Designing an antibody against a Flavobacterium DKNYY domain-containing protein

The starting design is an antibody Fv, with heavy and light variable domains, set against a DKNYY domain-containing protein from Flavobacterium.

Target: MQFDLKDSIKLTHIKNQFYRSETGHLYEKTIAAKEIKNKLTDFTYFNGSLFQQIDPITFRPLDGWYAKDQNYVYFYRPTSGGMQLSKINNADPKTFKLLSGHYRYAKDKNYFYDESEVISGFTPSKTNLKLDRKKRVSEMSCDTKKFKFEVVD

Starting design: VH: EVQLVESGGGLVQPGGSLRLSCAASGFKLRHYEMHWVRQAPGKGLEWVASIDTGQRQTSYADSVKGRFTISADTSKNTAYLQMNSLRAEDTAVYYCAREDDKPFYGPYEFGLAYWGQGTLVTVSS VL: DIQMTQSPSSLSASVGDRVTITCRASQSILLALAWYQQKPGSAPSLLIYSADKLQSGVPSRFSGSRSGTDFTLTISSLQPEDFATYYCQQSFIFPPATFGQGTKVEIK

Here is the predicted structure of the unmutated complex.
């Protein structure tokens, strides 16, 4: 369990629960408990160990459940068991971007993604995207195949 | 509109088997944790099992581990609870439920926001 | 396993009363606590998540608070439709996501 580092390290908020030190190291804000004078007491702490495999210099969170560095694309979805960050195999960080209006759908030059999984049967160069009135991607089509995106809100 | 509809409940003898279904609509089942929660007549809520098909994870309460299996068919947008070796204490209304819509959780933000109507399982000789 | 102990098991109150229900965890669960309302013959509905965050669509007379391992659901001015049984649920250690035993609120 890491202690609150805020007393000794200056952290800047990036997005969501992610923070960055002056030297570029990444931290996740979380809450822990400890016993003080026989009472459980909360404290906020910043966990730096979750990002050891990430290139901290080039790392940036995207607007959704995705992040990337120069080498890899990462997926992180909130779960009942906490945050888990994992690499998306074969994703191209240079071209990877969120689909307009979404947080769990993305594409790169080769594939469309539903969370961390490739959506089979659709190649970006051969696929037409349909936007709704709010410029969110609502559907894609390739030949006779169609895929409807779940639009929230 | 999010909807969950349970089915498959009924009367069964001890030692028997039953399979419950939870048909989901208004969302893609693979995007959310799905849970089974049961309530014995006149008693409180008891969590039974959960599945996250996207992360391929399942979890079970100790009282049902080894006897019950949670599963899902994402092509049918339906979750299942296979119940084997049923006992009288398994008699309950079984609810399926889905986690909340929150796209950006902070740590430990969890709640079952959507529930079905429940299906009654009676285990009686 | 984490035990969730609710108190009282039942209470009676009048419309307009301030009602408090307590849920105690057997160990720290940080903020990982939800409150549910269940009316007779119906499925539960989520009131509060993360100890003190009000679910969308829930009236503002409901609130949650936390002190260590003690969690409180408060109804600031009880209404006739608040007659129900209330459950807390921890999600800090999963599995199991343990429910409390419930508190029945009866309107005088």
């Amino acid at each position: 369990m890491q202690f609150d580092l805020k007393d000794s390290i200056k952290l800047t908020h990036i997005k969501n629960q992610f923070y960055r030190s002056e030297t570029g190291h990444l931290y996740e804000k979380t809450i822990a408990a400890k016993e003080i004078k026989n009472k459980l007491t909360d404290f906020t702490y910043f966990n730096g160990s979750l990002f050891q495999q990430i290139d901290p210099i080039t790392f940036r969170p995207l607007d959704g459940w995705y992040a990337k560095d120069q080498n890899y694309v990462y997926f992180y979805r909130p779960t009942s068991g906490g945050m888990q960050l994992s690499k998306i195999n074969n994703a191209d960080p240079k071209t990877f971007k969120l689909l307009s209006g979404h947080y769990r759908y993305a594409k790169d030059k080769n594939y469309f993604y539903d969370e961390s999984e490739v959506i089979s049967g659709f190649t970006p160069s051969k696929t037409n995207l349909k936007l709704d009135r709010k410029k969110r991607v609502s559907e894609m089509s390739c030949d006779t195949k169609k895929f409807k995106f779940e639009v929230v809100d | 509109e999010v909807q969950l509809v349970e089915s498959g409940g009924g009367l069964v003898q001890p030692g028997g088997s039953l399979r419950l279904s939870c048909a989901a609509s208004g969302f893609k089942l693979r995007h959310y944790e799905m849970h089974w929660v049961r309530q014995a007549p006149g008693k409180g809520l008891e969590w039974v099992a959960s599945i996250d098909t996207g992360q391929r994870q399942t979890s079970y309460a100790d009282s049902v581990k080894g006897r019950f299996t949670i599963s899902a068919d994402t092509s049918k947008n339906t979750a299942y609870l296979q119940m084997n070796s049923l006992r009288a204490e398994d008699t309950a209304v079984y609810y399926c439920a889905r986690e909340d819509d929150k796209p950006f959780y902070g740590p430990y933000e969890f709640g079952l926001a959507y529930w079905g109507q429940g299906t009654l399982v009676t285990v009686s000789s | 396993d984490i035990q969730m102990t609710q108190s009282p098991s039942s209470l009676s109150a009048s419309v307009g009363d301030r009602v408090t229900i307590t849920c105690r965890a057997s160990q720290s669960i940080l903020l990982a606590l939800a409150w549910y309302q269940q009316k007779p013959g119906s499925a539960p509905s989520l009131l509060i998540y993360s100890a003190d965050k009000l679910q969308s669509g829930v009236p503002s007379r409901f609130s949650g608070s936390r002190s260590g391992t003690d969690f409180t659901l408060t109804i600031s001015s009880l209404q006739p439709e608040d007659f129900a049984t209330y459950y807390c649920q921890q999600s800090f250690i999963f599995p199991p996501a343990t429910f409390g035993q419930g508190t029945k609120v009866e309107i005088k």

Numbering is sequential along each chain, not by an antibody convention. All structures, and the effect of every mutation, come from computer prediction rather than measurement.

Heavy CDR-H1 meets the target's R104, D114 and E150, and reaches S80 in a target loop. Heavy D52 and E99 form salt bridges with that loop's R77, while CDR-H3 touches target W65, P78 and Y103. The light chain lies against target I31 to A33, L40, D42 and S80. Each variant is made from the reference, the best design so far, and compared with it.

1. Q: Heavy G106, in CDR-H3, has no steady target contact. What does G106Q do? A: It is predicted to boost binding and joins the reference. The glutamine makes no steady contact either, so contacts do not explain the gain. Replacing a flexible glycine may steady the loop.

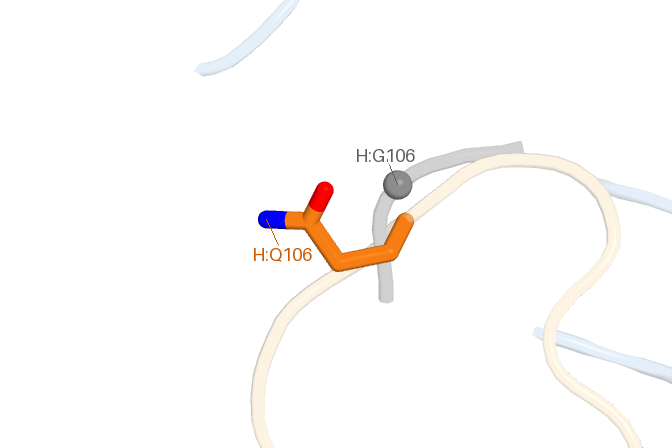
Heavy G106Q, with no target residue close enough to draw; close-ups show old side chains in gray, new ones in orange and target residues in blue. Dashes in these pictures mark polar contacts in a single prediction; some don't hold up in repeat predictions, and the text doesn't count them.

2. Q: Heavy H31, in CDR-H1, hydrogen-bonds to target R104, D114 and E150 and packs among R104, Y105, D114 and E115. How does H31D fare? A: Predicted binding diminishes sharply, and the model cannot place the variant reliably. Aspartate probably cannot reproduce the histidine's combination of ring packing and hydrogen bonds, and it brings negative charge into acidic surroundings.

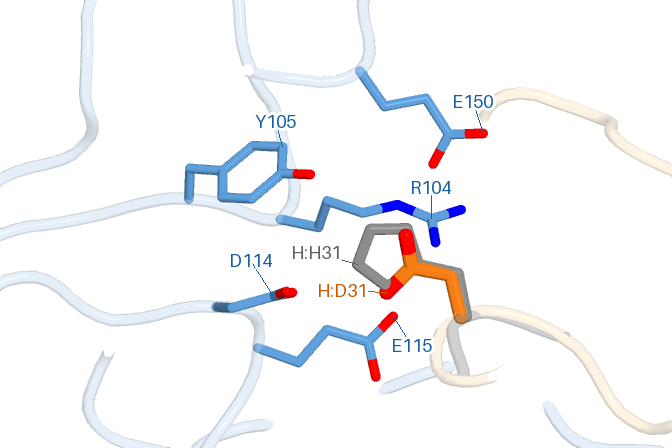
Heavy H31D laid onto the earlier design's pose, with target R104, Y105, D114, E115 and E150.

3. Q: In CDR-H1, heavy F27 grazes target E150, while heavy R30 makes a salt bridge with target D114 and a hydrogen bond to its backbone. What follows from F27S with R30K? A: The pair is predicted to diminish binding. Serine still grazes E150, and lysine keeps the salt bridge but loses the backbone bond. That loss could matter, as could removing a phenylalanine that may support the loop; the two cannot be separated here.

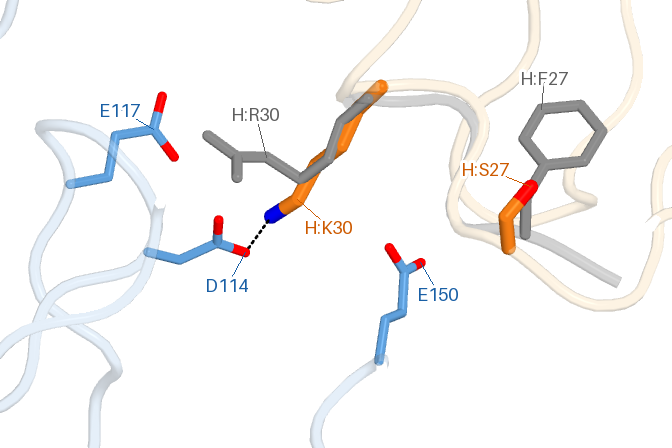
Heavy F27S and R30K, with target D114, E117 and E150.

4. Q: What happens with heavy H31F, at the histidine lodged among target R104, Y105, D114, E115 and E150? A: A large drop in binding is predicted, with no dependable pose. Phenylalanine offers a ring but no side-chain hydrogen bonds. Together with H31D, this suggests the site needs histidine's shape and polar nitrogens together.

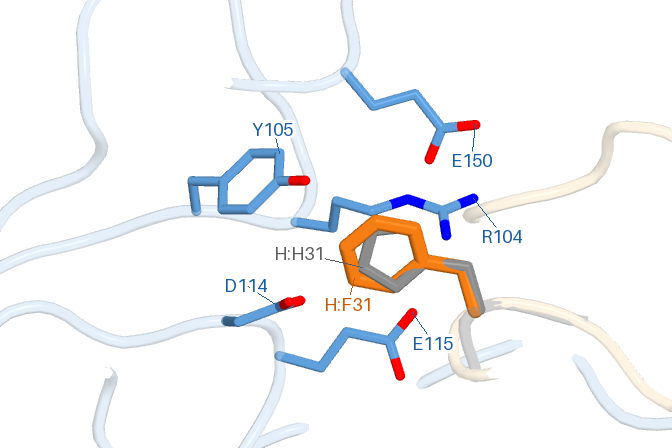
Heavy H31F laid onto the earlier design's pose, with target R104, Y105, D114, E115 and E150.

5. Q: Light L30, in CDR-L1, rests on target I31, A32 and A33. What is the effect of L30K? A: Binding is predicted to diminish. Lysine touches only A33, and light S28 comes away from target L40. This nonpolar patch likely suits a branched hydrocarbon better than a flexible, charged side chain.

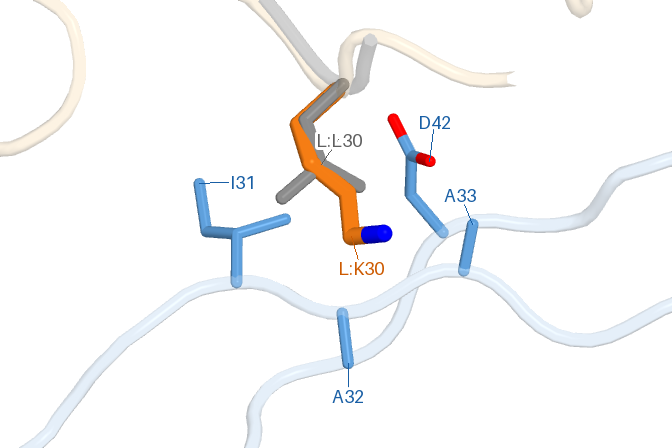
Light L30K, with target I31, A32, A33 and D42.

6. Q: Heavy Q55, in CDR-H2, lightly brushes target R77 and Q84. What does Q55D do? A: It diminishes predicted binding. Aspartate makes no steady contact, and heavy E33 loses its packing on target S80 and its bond to that residue's backbone. The shorter side chain seems unable to exploit R77's charge and may unsettle the neighbouring contacts.

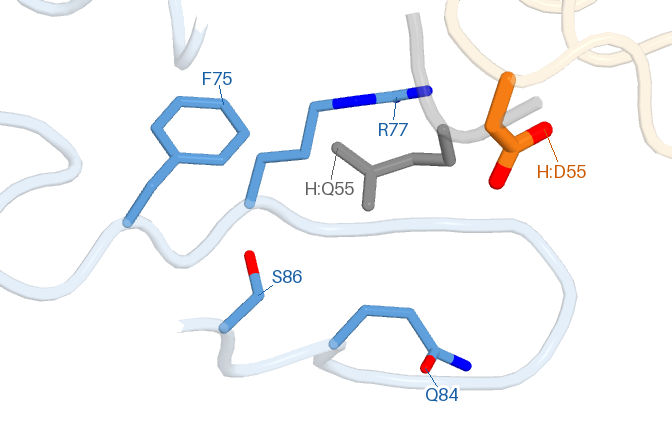
Heavy Q55D, with target F75, R77, Q84 and S86.

7. Q: Heavy R30 holds target D114 through both side chain and backbone. How does R30L compare? A: The mutation is predicted to diminish binding greatly, and no trustworthy pose emerges. Leucine can supply neither the salt bridge nor the hydrogen bond. The milder decline in the variant carrying lysine fits a need for positive charge here.

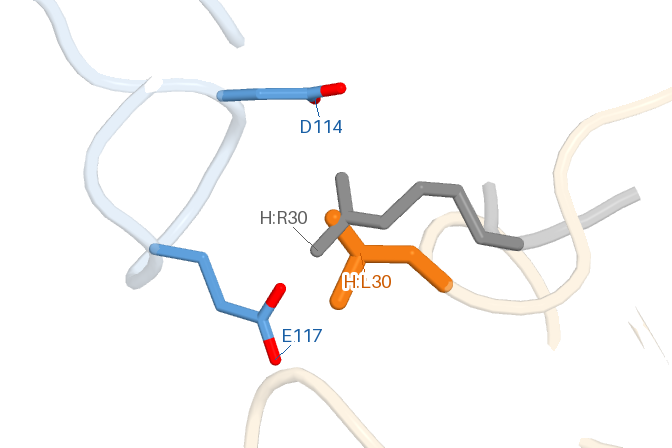
Heavy R30L, with target D114 and E117.

8. Q: Light S28, in CDR-L1, sits against target L40. What comes of S28R? A: Predicted binding is diminished. Arginine only skims target K34 and E35, and although light R66 now packs on L40, light L30 loses target A32. The long side chain may disturb a close fit without earning a salt bridge.

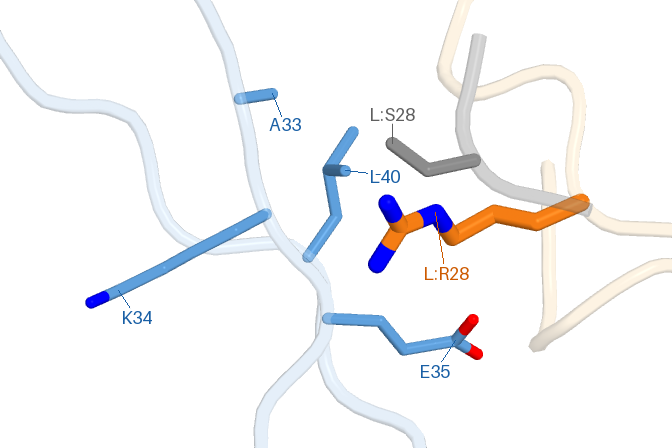
Light S28R, with target A33, K34, E35 and L40.

9. Q: Heavy G54, in CDR-H2, has no steady contact, while heavy Y105, in CDR-H3, packs on target Q17, P78 and M83 and hydrogen-bonds to target E28. What do G54Y and Y105N do together? A: They are predicted to diminish binding severely. The new tyrosine packs on target F75 and S116 and bonds to S86 and S116, but the asparagine scarcely reaches P78. Lost aromatic packing may outweigh the gains, or the bulk at heavy 54 may be awkward; neither mutation is tested alone.

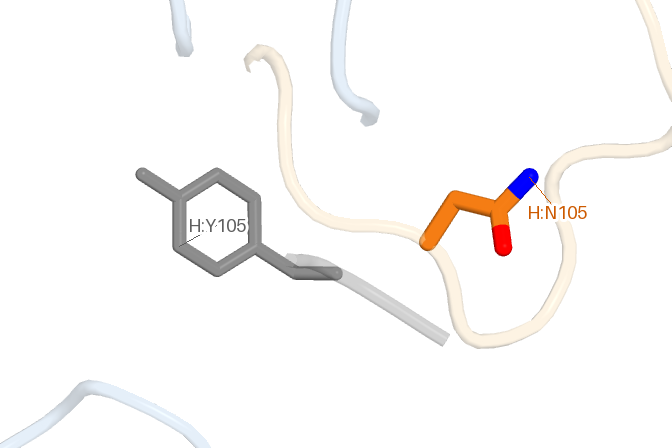
Heavy Y105N, with the old binder laid onto the new pose and no target residue close enough to draw.

10. Q: In CDR-H3, heavy F104 grazes target W65 and P78, and heavy F110 packs on target S80. What is the result of F104Y with F110L? A: A boost in binding is predicted, and both mutations enter the reference. Tyrosine packs on target G64 and Y103, and its backbone takes over the hydrogen bond to W65 from heavy P103. Leucine only brushes S80. The tyrosine's closer fit is a plausible cause, but the credit belongs to the pair.

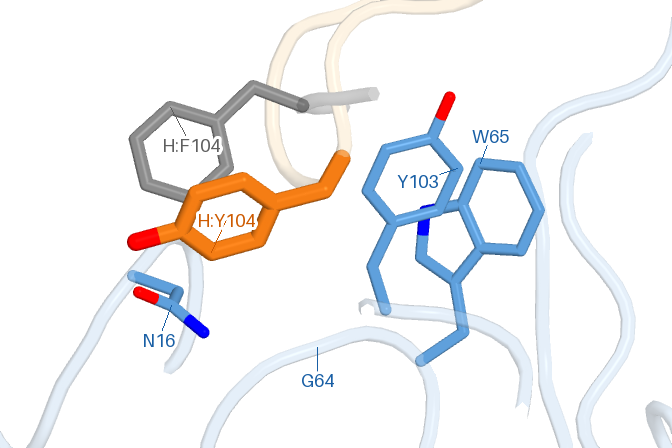
Heavy F104Y, with target N16, G64, W65 and Y103.

11. Q: Heavy Y32, in CDR-H1, has only glancing contact with target R104, E150 and V152. How does Y32R fare? A: Binding is predicted to diminish steeply. Arginine packs on target W65 and pairs with E115, but lies close to the positive R104. The pose shifts, parting heavy H31 from R104 and breaking heavy R30's salt bridge with D114. The new charge pair apparently costs more than it brings.

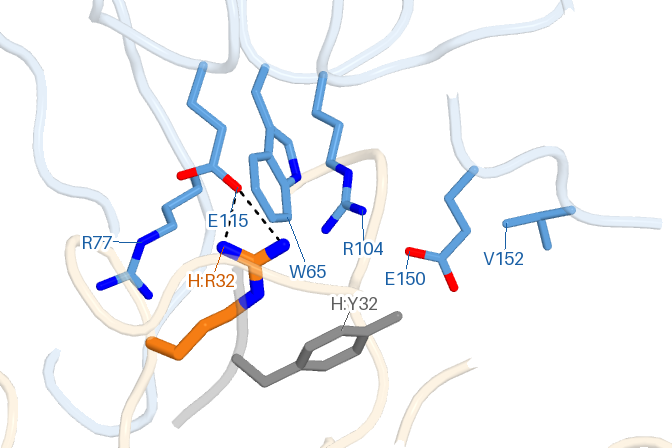
Heavy Y32R, with target W65, R77, R104, E115, E150 and V152.

12. Q: Heavy E33, in CDR-H1, packs on target S80 and hydrogen-bonds to both its side chain and its backbone. What does E33F do? A: It greatly diminishes predicted binding. Phenylalanine packs on target T79 but gives up S80. Heavy D101 gains polar contacts with target Y103 and R104, yet these seem a poor substitute for the carboxylate's hold on the loop.

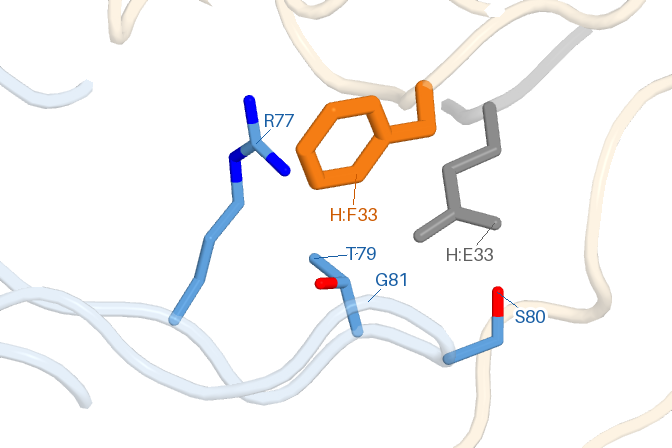
Heavy E33F, with target R77, T79, S80 and G81.

13. Q: Heavy H35, at the end of CDR-H1, just reaches target S80. What follows from H35N? A: The variant is predicted to diminish binding. Asparagine has no steady contact and, despite gains elsewhere, heavy E33 loses its packing on S80 and its bond to the S80 backbone. The histidine may help by positioning that glutamate.

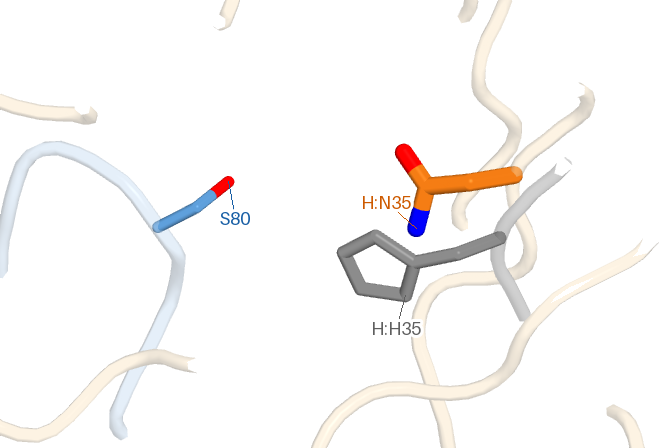
Heavy H35N, with target S80.

14. Q: Heavy D52, in CDR-H2, forms a salt bridge with target R77. What is the effect of D52Y? A: It is predicted to boost binding and is carried forward. Tyrosine packs on target R77 and T79 and hydrogen-bonds to E115. Heavy E33 also gains T79, heavy Q55 bonds to target S86, and heavy P107 settles on target P78. With heavy E99 still pairing with R77, a ring against the arginine seems worth more than a second acid.

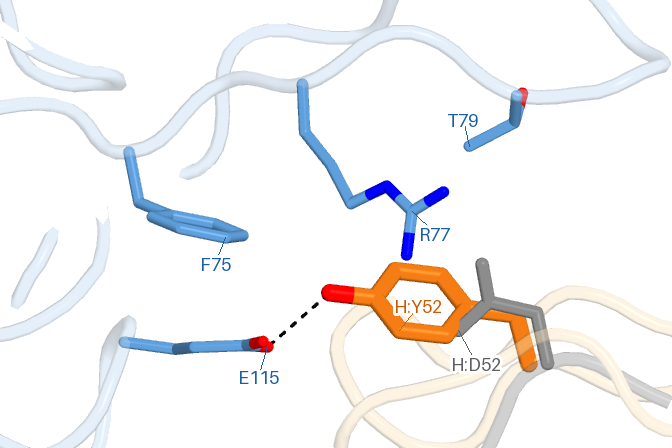
Heavy D52Y, with target F75, R77, T79 and E115.

15. Q: With heavy Y52 in place, heavy E33 packs on target T79 as well as packing on and bonding to S80. How does E33F fare in this setting? A: Predicted binding again diminishes sharply. The ring packs on target T79 and G81, and heavy H35 picks up a bond to S80, but the glutamate's bonds are gone. Heavy Q55 and Q57 also lose bonds to the loop. The repeated result suggests that nonpolar packing cannot replace this polar anchor.

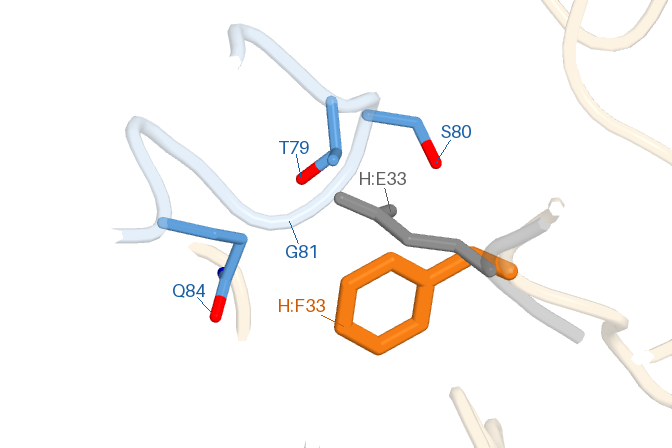
Heavy E33F, with target T79, S80, G81 and Q84.

The best design overall is variant 14, carrying heavy D52Y, F104Y, G106Q and F110L. It is predicted to bind far better than the start, with moderate confidence in the modelled interface.

Final design: VH: EVQLVESGGGLVQPGGSLRLSCAASGFKLRHYEMHWVRQAPGKGLEWVASIYTGQRQTSYADSVKGRFTISADTSKNTAYLQMNSLRAEDTAVYYCAREDDKPYYQPYELGLAYWGQGTLVTVSS VL: DIQMTQSPSSLSASVGDRVTITCRASQSILLALAWYQQKPGSAPSLLIYSADKLQSGVPSRFSGSRSGTDFTLTISSLQPEDFATYYCQQSFIFPPATFGQGTKVEIK

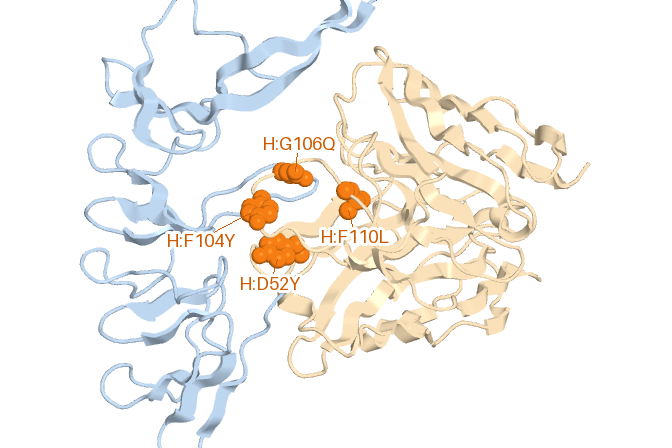
The whole final complex, with the target in pale blue, the binder in pale orange and side chains that differ from the start as orange spheres.

For this target, the predictions favor two polar anchors. At the target's R104, D114 and E150, they favor histidine at heavy 31 and a positive residue at heavy 30, with arginine the best tried. On the target loop from R77 to S86, they favor glutamate at heavy 33 bonding to S80 and tyrosine at heavy 52 against R77 and T79, with heavy H35 and Q55 retained.

Around these anchors, the predictions favor leucine at light 30 on the target's nonpolar strand and the small serine at light 28. In CDR-H3 they favor heavy Q106, the Y104 and L110 pair and, less certainly, keeping heavy Y105. They disfavor trading the anchors' hydrogen bonds for nonpolar bulk, placing arginine at heavy 32 beside target R104, and adding long, positive side chains at light 28 or 30.